# Shaping a minibinder against an archaeal nucleotidyltransferase domain

Our target was a nucleotidyltransferase domain-containing protein from the TACK group of archaea.

Here is the target sequence we used: MSGPLSKLSGRHRRAIETFLAHVRSALKDVEVYLTGSLARGDWLEDSDVDLIVVSDELGHMPPWERYAFLRRLAPADVAFDIIAYTRAEFECFLAFREWLQNPDPLVRLL

And here is the starting design, a helical minibinder of 91 residues: QRRNRKAAVKKVKRELKELKDLLEKAKEKGNPADEELIEILEDAIDMYSDYIDEFESSDDDDDDPSFDTYLIQLEQFLPIIRKIAERIVNQ

In silico complex, binder last:
């Protein structure tokens, strides 16, 4: 086991791996980023899994429906915070990030 | 904490309108270094406004918490956009 998930608790790692497998099955073109405390490394066992998902395949839905769709792909017993962007929305987010002091890391998972 | 979705939507719509006006002022300054950023911010504000309008024009599904989650995310982003726009206008 290598990569960015190796330093997480087993519970967080397994939850993320389950989500990633389901997302790959559901979407052809998708990027997934880990952020928040899990990306910073200052997480606690009960910390949320904070994800950003980028896919134009979700663009036909408004953002709240994208969240509902993606949340069902994640294990119910781990708290997930998911923000879903189209590519254009993600570029806007990245532009906003350049103006933040100490933005949370974005760690690419997929 | 008690949340009133209607009040939150009204507040977000007011902020979006204010940000549109602010970005128009930023555009009038004509600083080439800010041109791409202003377009990105304008597109974002239009997109947020369109999504809010879409939600309001659909049936009122009060039991769908996904929209409330989206509103919370927006409320966190809009102050950042305001700071950027204000910097451009006041430079």
């Amino acid at each position: 086991m290598s990569g960015p998930l190796s330093k997480l608790s087993g519970r967080h790692r397994r939850a993320i791996e389950t989500f990633l497998a389901h997302v790959r099955s559901a979407l052809k073109d998708v990027e997934v980023y880990l952020t928040g405390s899990l990306a910073r490394g200052d997480w606690l066992e009960d910390s949320d899994v904070d994800l950003i998902v980028v896919s134009d395949e979700l663009g036909h839905m408004p953002p709240w429906e994208r969240y509902a769709f993606l949340r069902r792909l994640a294990p119910a017993d781990v708290a997930f915070d998911i923000i879903a962007y189209t590519r254009a929305e993600f570029e806007c987010f990245l532009a906003f990030r350049e103006w933040l002091q100490n933005p949370d890391p974005l760690v690419r998972l997929l | 904490q008690r949340r009133n979705r209607k009040a939150a939507v009204k507040k977000v719509k007011r902020e979006l309108k204010e940000l549109k006006d602010l970005l128009e002022k930023a555009k009038e300054k004509g600083n080439p270094a800010d041109e791409e950023l202003i377009e990105i911010l304008e597109d974002a504000i239009d997109m947020y406004s369109d999504y809010i309008d879409e939600f309001e024009s659909s049936d009122d599904d009060d039991d769908d918490p996904s929209f409330d989650t989206y509103l919370i995310q927006l409320e966190q982003f809009l102050p950042i956009i305001r700071k950027i726009a204000e910097r451009i206008v006041n430079q």

Picture the site on the target in three parts. At one end, Pro62, Pro63 and Trp64 formed a cluster of rings, with Arg66 and Glu89 nearby. In the middle ran a strand carrying Asp81, Ile82 and Ile83. At the other end lay a hydrophobic helical face made of Phe93, Ala95, Phe96, Trp99 and Leu100. The binder laid its second and third helices across all three, and every mutation you will see was made in the binder.

Bear in mind that all the structures and binding outcomes were computed, not measured.

## The central strand and the binder's flanks

We began with Glu54Tyr + Gln73Glu, and this form of the binder was predicted to grip the target far less tightly than the starting design. Glu54, on the binder's second helix, had only grazed target Pro62, while Gln73, on the third, had rested against target Ile83. Afterward, the binder could not be placed reliably. A new negative charge beside the strand may have been unwelcome, or the bulky tyrosine may have interfered, but this step could not separate the two. We kept neither.

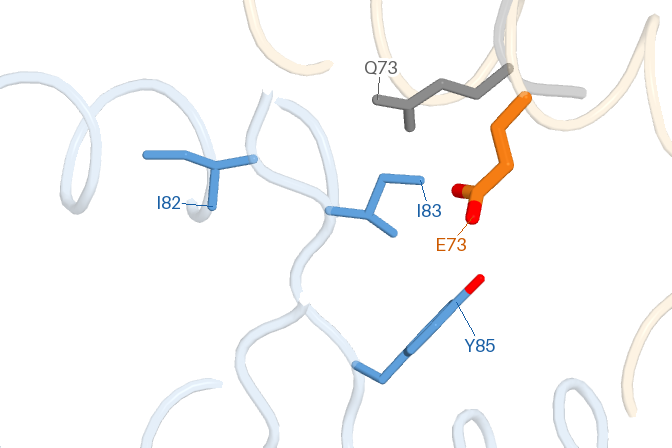
Gln73Glu is laid onto the earlier pose beside target Ile82, Ile83 and Tyr85, with the old side chain gray, the new one orange and target residues blue. These views use one predicted model apiece and draw its polar contacts as dashes; a bond that most other predictions lack is treated as absent in the text.

In our computational screen, Asp63Tyr was predicted to leave binding about the same. This position sat in a binder loop, and neither the small acid nor the large ring made lasting contact with the target. The starting design stayed in place.

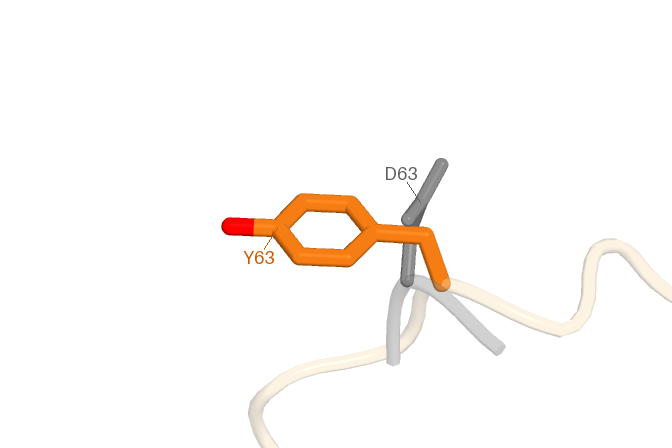
Asp63Tyr is shown with no target residue near enough to draw.

Then came the call for Ile80Met: predicted binding was up. On the binder's third helix, isoleucine had leaned against target Leu100, and methionine did too, so no new partner explained the gain. Perhaps the longer, unbranched side chain settled more comfortably on that nonpolar surface. This became the best design so far, and we carried Met80 forward.

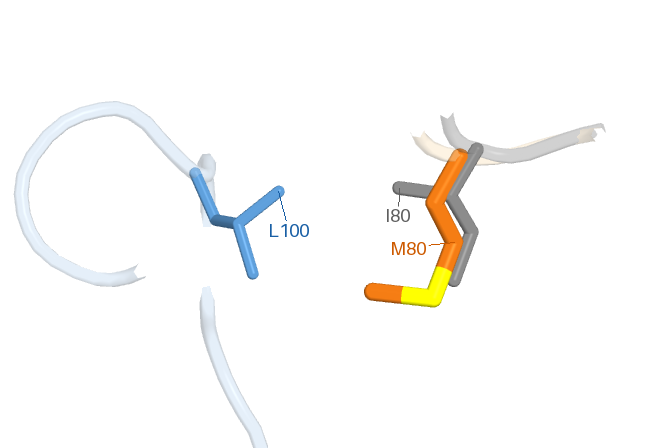
Ile80Met appears beside target Leu100, with the old binder laid onto the new pose.

## The proline and tryptophan cluster, and beyond

Once Tyr51Phe was introduced, the modelled interaction persisted essentially unaltered. Tyr51, on the binder's second helix, had nestled against target Pro62, Pro63 and Trp64 while hydrogen bonding to Arg66 and Glu89. Phenylalanine, which lacks the hydroxyl, gave up those bonds and retained the packing. That suggested the ring was doing most of the work. With nothing gained, we stayed with tyrosine.

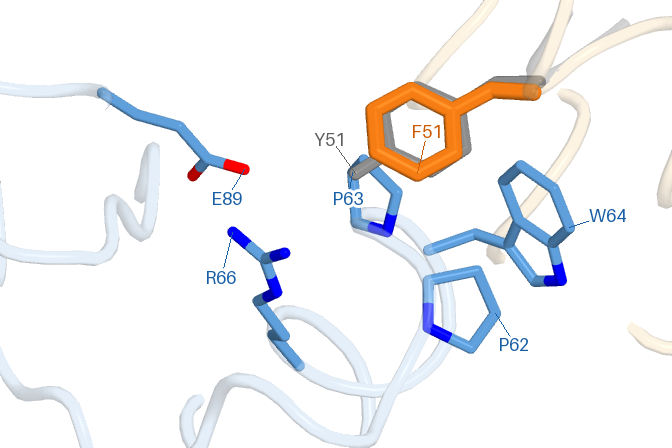
Tyr51Phe is shown with target Pro62, Pro63, Trp64, Arg66 and Glu89.

The Tyr51Glu form was predicted to grip far less tightly than the best design so far. No dependable bound arrangement emerged, so there were no new contacts to inspect. You might have expected glutamate to pair with target Arg66, but it also removed the ring and put a negative charge where the binder had met target Glu89. Either could have been costly, and we set it aside.

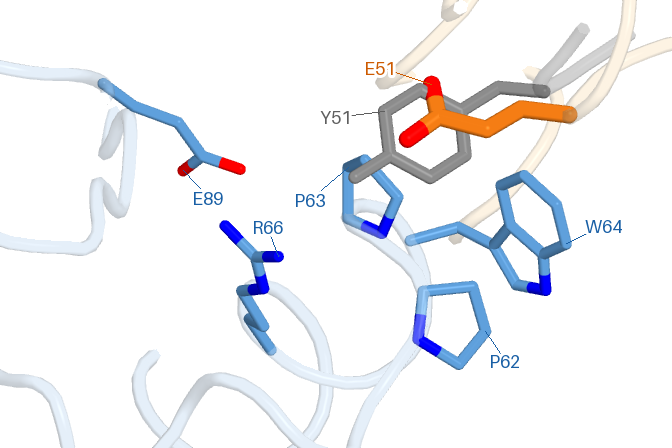
Tyr51Glu is shown with target Pro62, Pro63, Trp64, Arg66 and Glu89.

In the next step, Arg87Gln was predicted to leave binding roughly unchanged. Near the end of the binder's third helix, arginine had just brushed target Trp99, and glutamine found no steady partner. So light a touch apparently counted for little in this design, and Arg87 stayed.

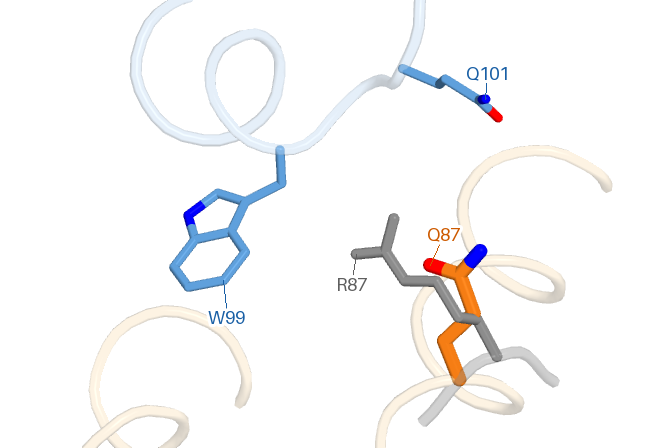
Arg87Gln appears near target Trp99 and Gln101.

Here was the call for Tyr51Phe + Phe77Asn: computed binding was sharply down. The binder's Phe51 still lay against target Pro63 and Trp64, though without the Pro62 contact or the hydrogen bonds. On the third helix, Phe77 had pressed against target Phe96, whereas asparagine held on to nothing. Because Tyr51Phe alone had been harmless, suspicion fell on Phe77Asn, which put a small polar group opposite a hydrophobic surface. We dropped the pair.

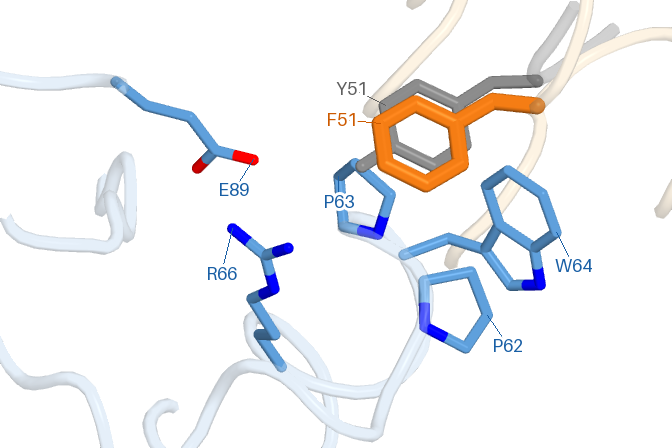
The Tyr51Phe half of the pair is shown with target Pro62, Pro63, Trp64, Arg66 and Glu89.

With Tyr70Phe in place, the predicted interaction remained much as before. From the binder's third helix, either ring reached target Pro63 and Trp64, so here too the hydroxyl seemed dispensable. The best design so far retained its tyrosine.

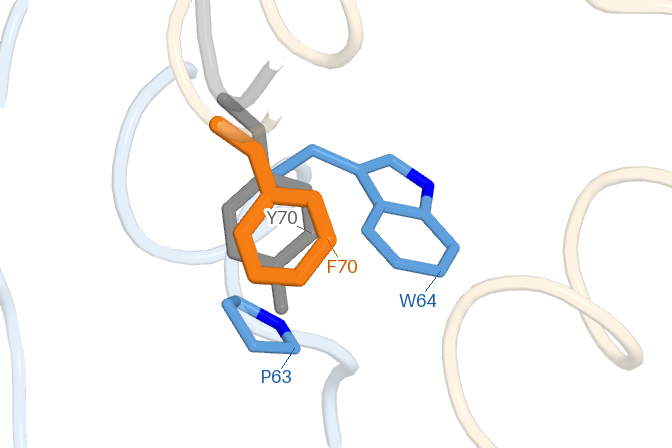
Tyr70Phe is shown against target Pro63 and Trp64.

## Along the binder's second helix

The Leu41Tyr + Glu54Gln form gripped the target far less tightly in the predictions. The binder's Leu41 had sat against target Phe96, and Glu54 had skimmed target Pro62, but the variant had no trustworthy placement. Tyrosine may have been too large for the space beside Phe96, although we could not exclude a part for Glu54Gln. Neither went forward.

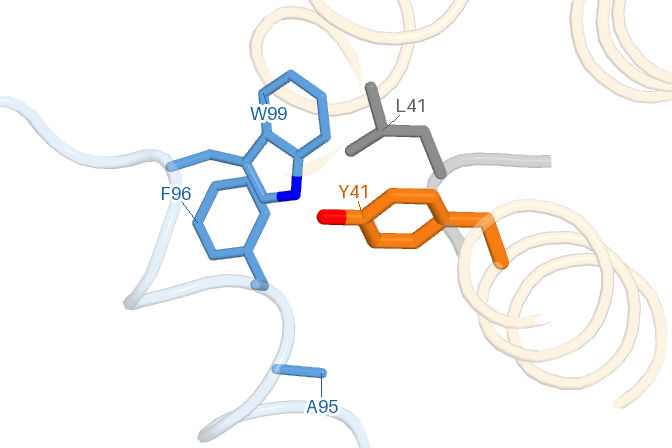
Leu41Tyr appears with target Ala95, Phe96 and Trp99.

Our screen predicted that Tyr51His + Glu54Ala would weaken binding. Histidine still met target Pro63 and Trp64, but lost tyrosine's contact with Pro62 and its hydrogen bonds to Arg66 and Glu89. Alanine gave up glutamate's faint touch on that same proline. A smaller, more polar ring plausibly covered the cluster less well, though either mutation could have contributed. We discarded both.

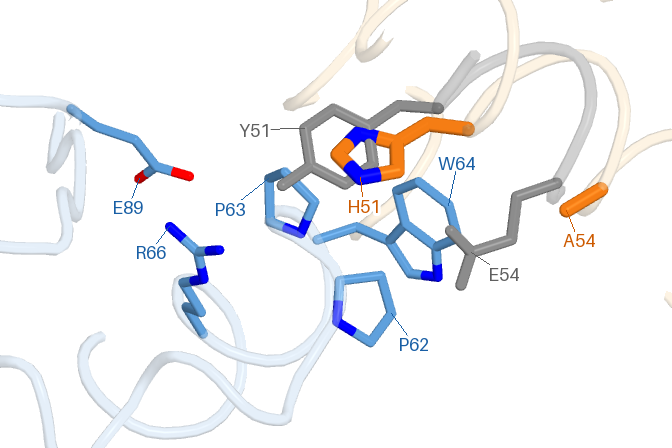
Tyr51His + Glu54Ala is shown with target Pro62, Pro63, Trp64, Arg66 and Glu89.

For Ile40Lys, the call was that predicted binding went up. Lysine lay against target Phe96, just as isoleucine had. Remember that lysine has a long hydrocarbon stem, which can cover a ring while its charged tip stays in water. Elsewhere, binder Ala44 gained contact with target Phe96, binder Phe77 with target Phe93, and binder Ile88 with target Trp99, suggesting better seating along the whole face. Lys40 joined Met80 in the best design so far.

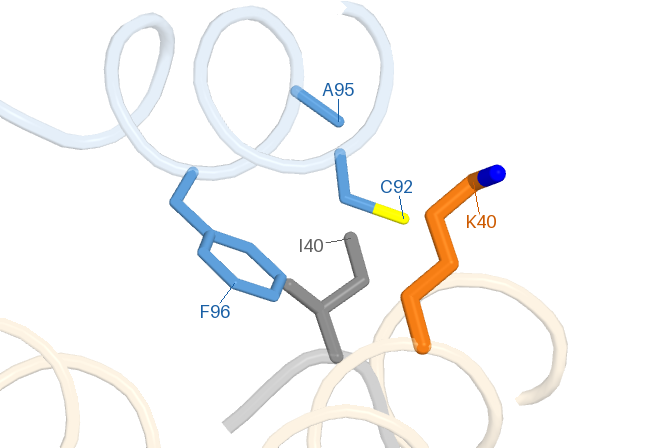
Ile40Lys appears beside target Cys92, Ala95 and Phe96.

## From the strand to the hydrophobic face

Once Gln73Asn was introduced, the modelled interaction weakened drastically. In the best design so far, the binder's Gln73 hydrogen bonded to target Asp81 and the backbone of Ile82, and rested on Ile83. With asparagine, no convincing complex was found. It offered the same amide on a chain one carbon shorter, so the likely problem was reach, since hydrogen bonds are demanding about distance and angle. We held on to glutamine.

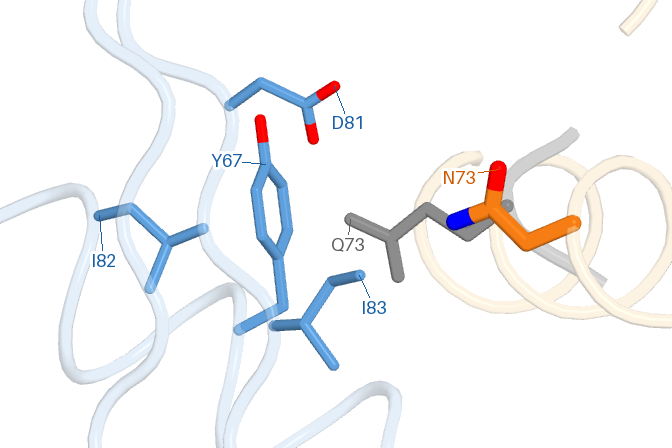
Gln73Asn is shown with target Tyr67, Asp81, Ile82 and Ile83.

The Leu37Gln + Arg87Ser form was computed to grip much less tightly. On the binder's second helix, Leu37 had covered target Phe96 and Trp99, while glutamine met Ala95 and Trp99 instead. Serine lost arginine's glancing contact with Trp99. Binder Lys40 and Ala44 also came away from target Phe96, and binder Gln73 from target Ile83, although binder Ile81 picked up Phe96 and binder Tyr51 gained a hydrogen bond to target Glu89. Since Arg87 had been replaceable earlier, polarity at position 37 seemed the likelier cause, but it was not tested alone. We kept neither mutation.

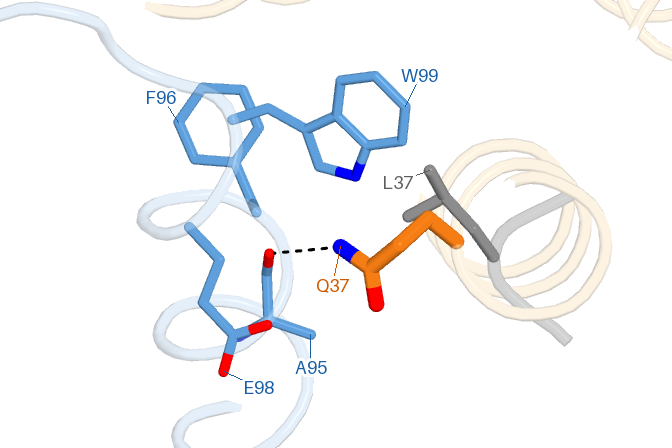
Leu37Gln appears with target Ala95, Phe96, Glu98 and Trp99.

In our screen, Leu41Ala + Lys83Glu was predicted to strengthen binding. Alanine preserved leucine's contact with target Phe96, and on the third helix, glutamate leaned on target Leu100 where lysine had had no steady partner. Binder Asp34 gained a hydrogen bond to target Trp99, binder Leu37 reached target Ala95, and binder Met80 reached target Phe93, while binder Ala44 left Phe96. A smaller residue at position 41 may have let its neighbours settle closer, but the credit belonged to the pair. Both entered the best design so far.

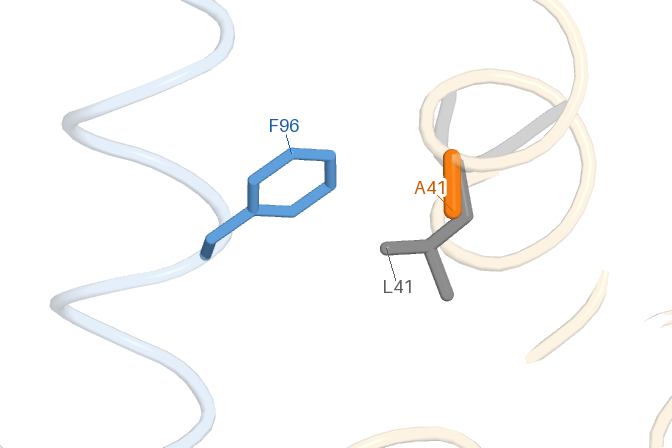
Leu41Ala is shown against target Phe96.

## Along the binder's third helix

Here was the call for Pro65Glu: predicted binding was flat. At the start of the binder's third helix, neither residue engaged the target in any sustained way, which probably explained the indifference to a new charge. Proline stayed.

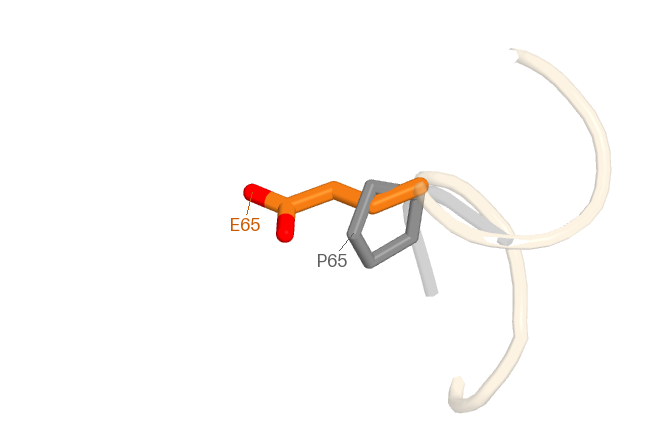
Pro65Glu is shown with no target residue close enough to include.

Once Tyr70Ala was introduced, the computed interaction weakened. Tyrosine had spanned target Pro63 and Trp64, while alanine touched only Trp64. Binder Ser66 and Phe67 also lost that tryptophan, and binder Gln73 lost its hydrogen bond to target Asp81. New contacts from binder Lys40, Tyr51 and Gln73 to target Ala95, Glu89 and Pro63, respectively, evidently did not compensate. Given that phenylalanine had been tolerated, the ring seemed to support this end of the interface. We retained Tyr70.

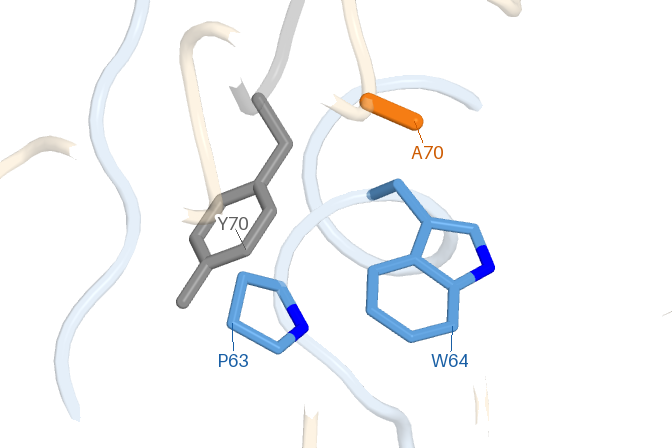
Tyr70Ala appears beside target Pro63 and Trp64.

The Phe77Ile form was predicted to grip about as tightly as the best design so far. Phenylalanine had contacted target Phe93 and Phe96, whereas isoleucine merely grazed Tyr85, and binder Lys40 slipped off Phe96 as well. The contacts did not explain this tolerance. Set beside the asparagine result, it hinted that nonpolar character mattered more here than the ring itself. We left Phe77 in place.

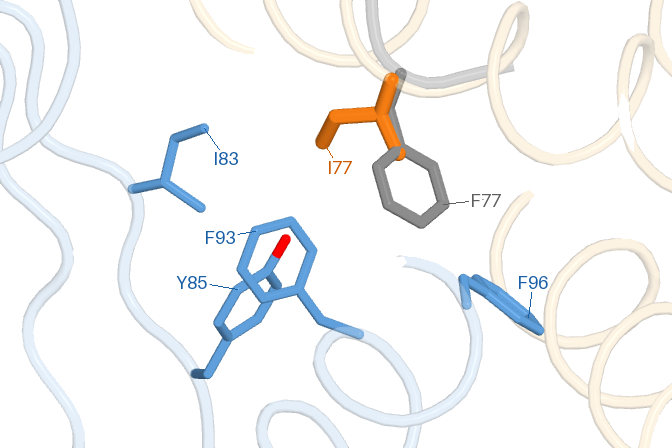
Phe77Ile is shown with target Ile83, Tyr85, Phe93 and Phe96.

Our screen predicted that Thr69Lys would leave binding about where it was. Lysine preserved threonine's contact with target Tyr67 and added a salt bridge to target Asp81. That pairing may only have repaid the cost of shedding water and restraining a flexible side chain. We did not adopt it.

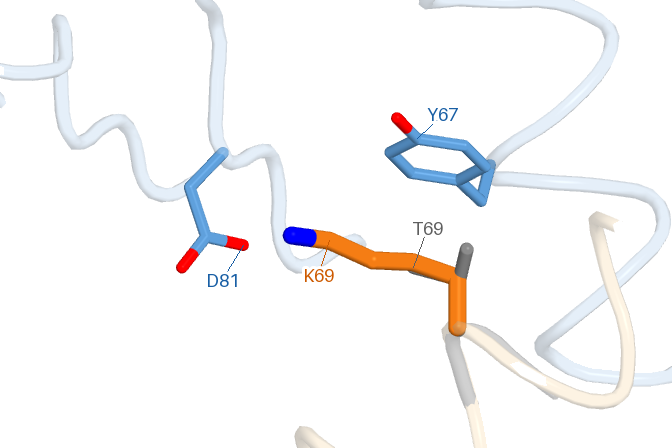
Thr69Lys appears with target Tyr67 and Asp81.

## The whole interface

The best design overall carried Ile40Lys + Leu41Ala + Ile80Met + Lys83Glu. It was predicted to bind far better than the starting design, with a confidently modelled interface.

Here is its sequence: QRRNRKAAVKKVKRELKELKDLLEKAKEKGNPADEELIEKAEDAIDMYSDYIDEFESSDDDDDDPSFDTYLIQLEQFLPMIREIAERIVNQ

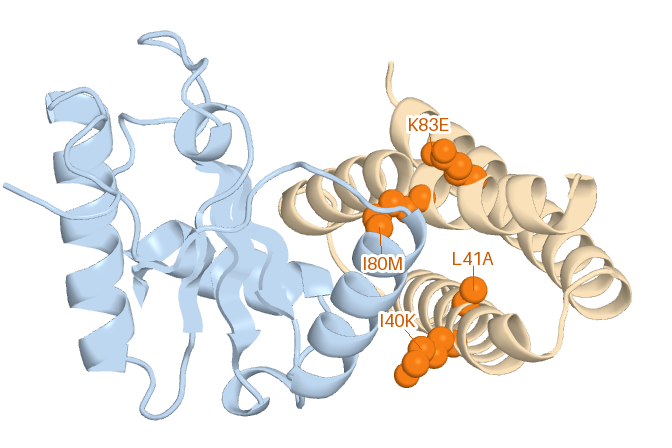
The final complex is shown with the target pale blue, the binder pale orange and the side chains that differ from the start as orange spheres.

So what did this target want from a binder? Against the target's prolines and Trp64, the predictions favored aromatic rings at binder positions 51 and 70, with the hydroxyls optional. At the strand, they favored glutamine at binder position 73, long enough to hydrogen bond to target Asp81 and the Ile82 backbone. Along the hydrophobic face, they favored a binder with leucine at 37, a nonpolar residue at 77, flexible lysine at 40 and methionine at 80, and alanine at 41 together with glutamate at 83.

They argued against trading the binder's ring at 51 for an acid, trimming away the ring at 70, or shortening the amide at 73. Less certainly, because these mutations came in pairs, they also disfavored an acid at 73, polar amides at 37 or 77, histidine at 51 and a bulky ring at 41. Every pair that replaced binder Glu54 fared worse too, so the cautious reading of the predictions was to leave it alone.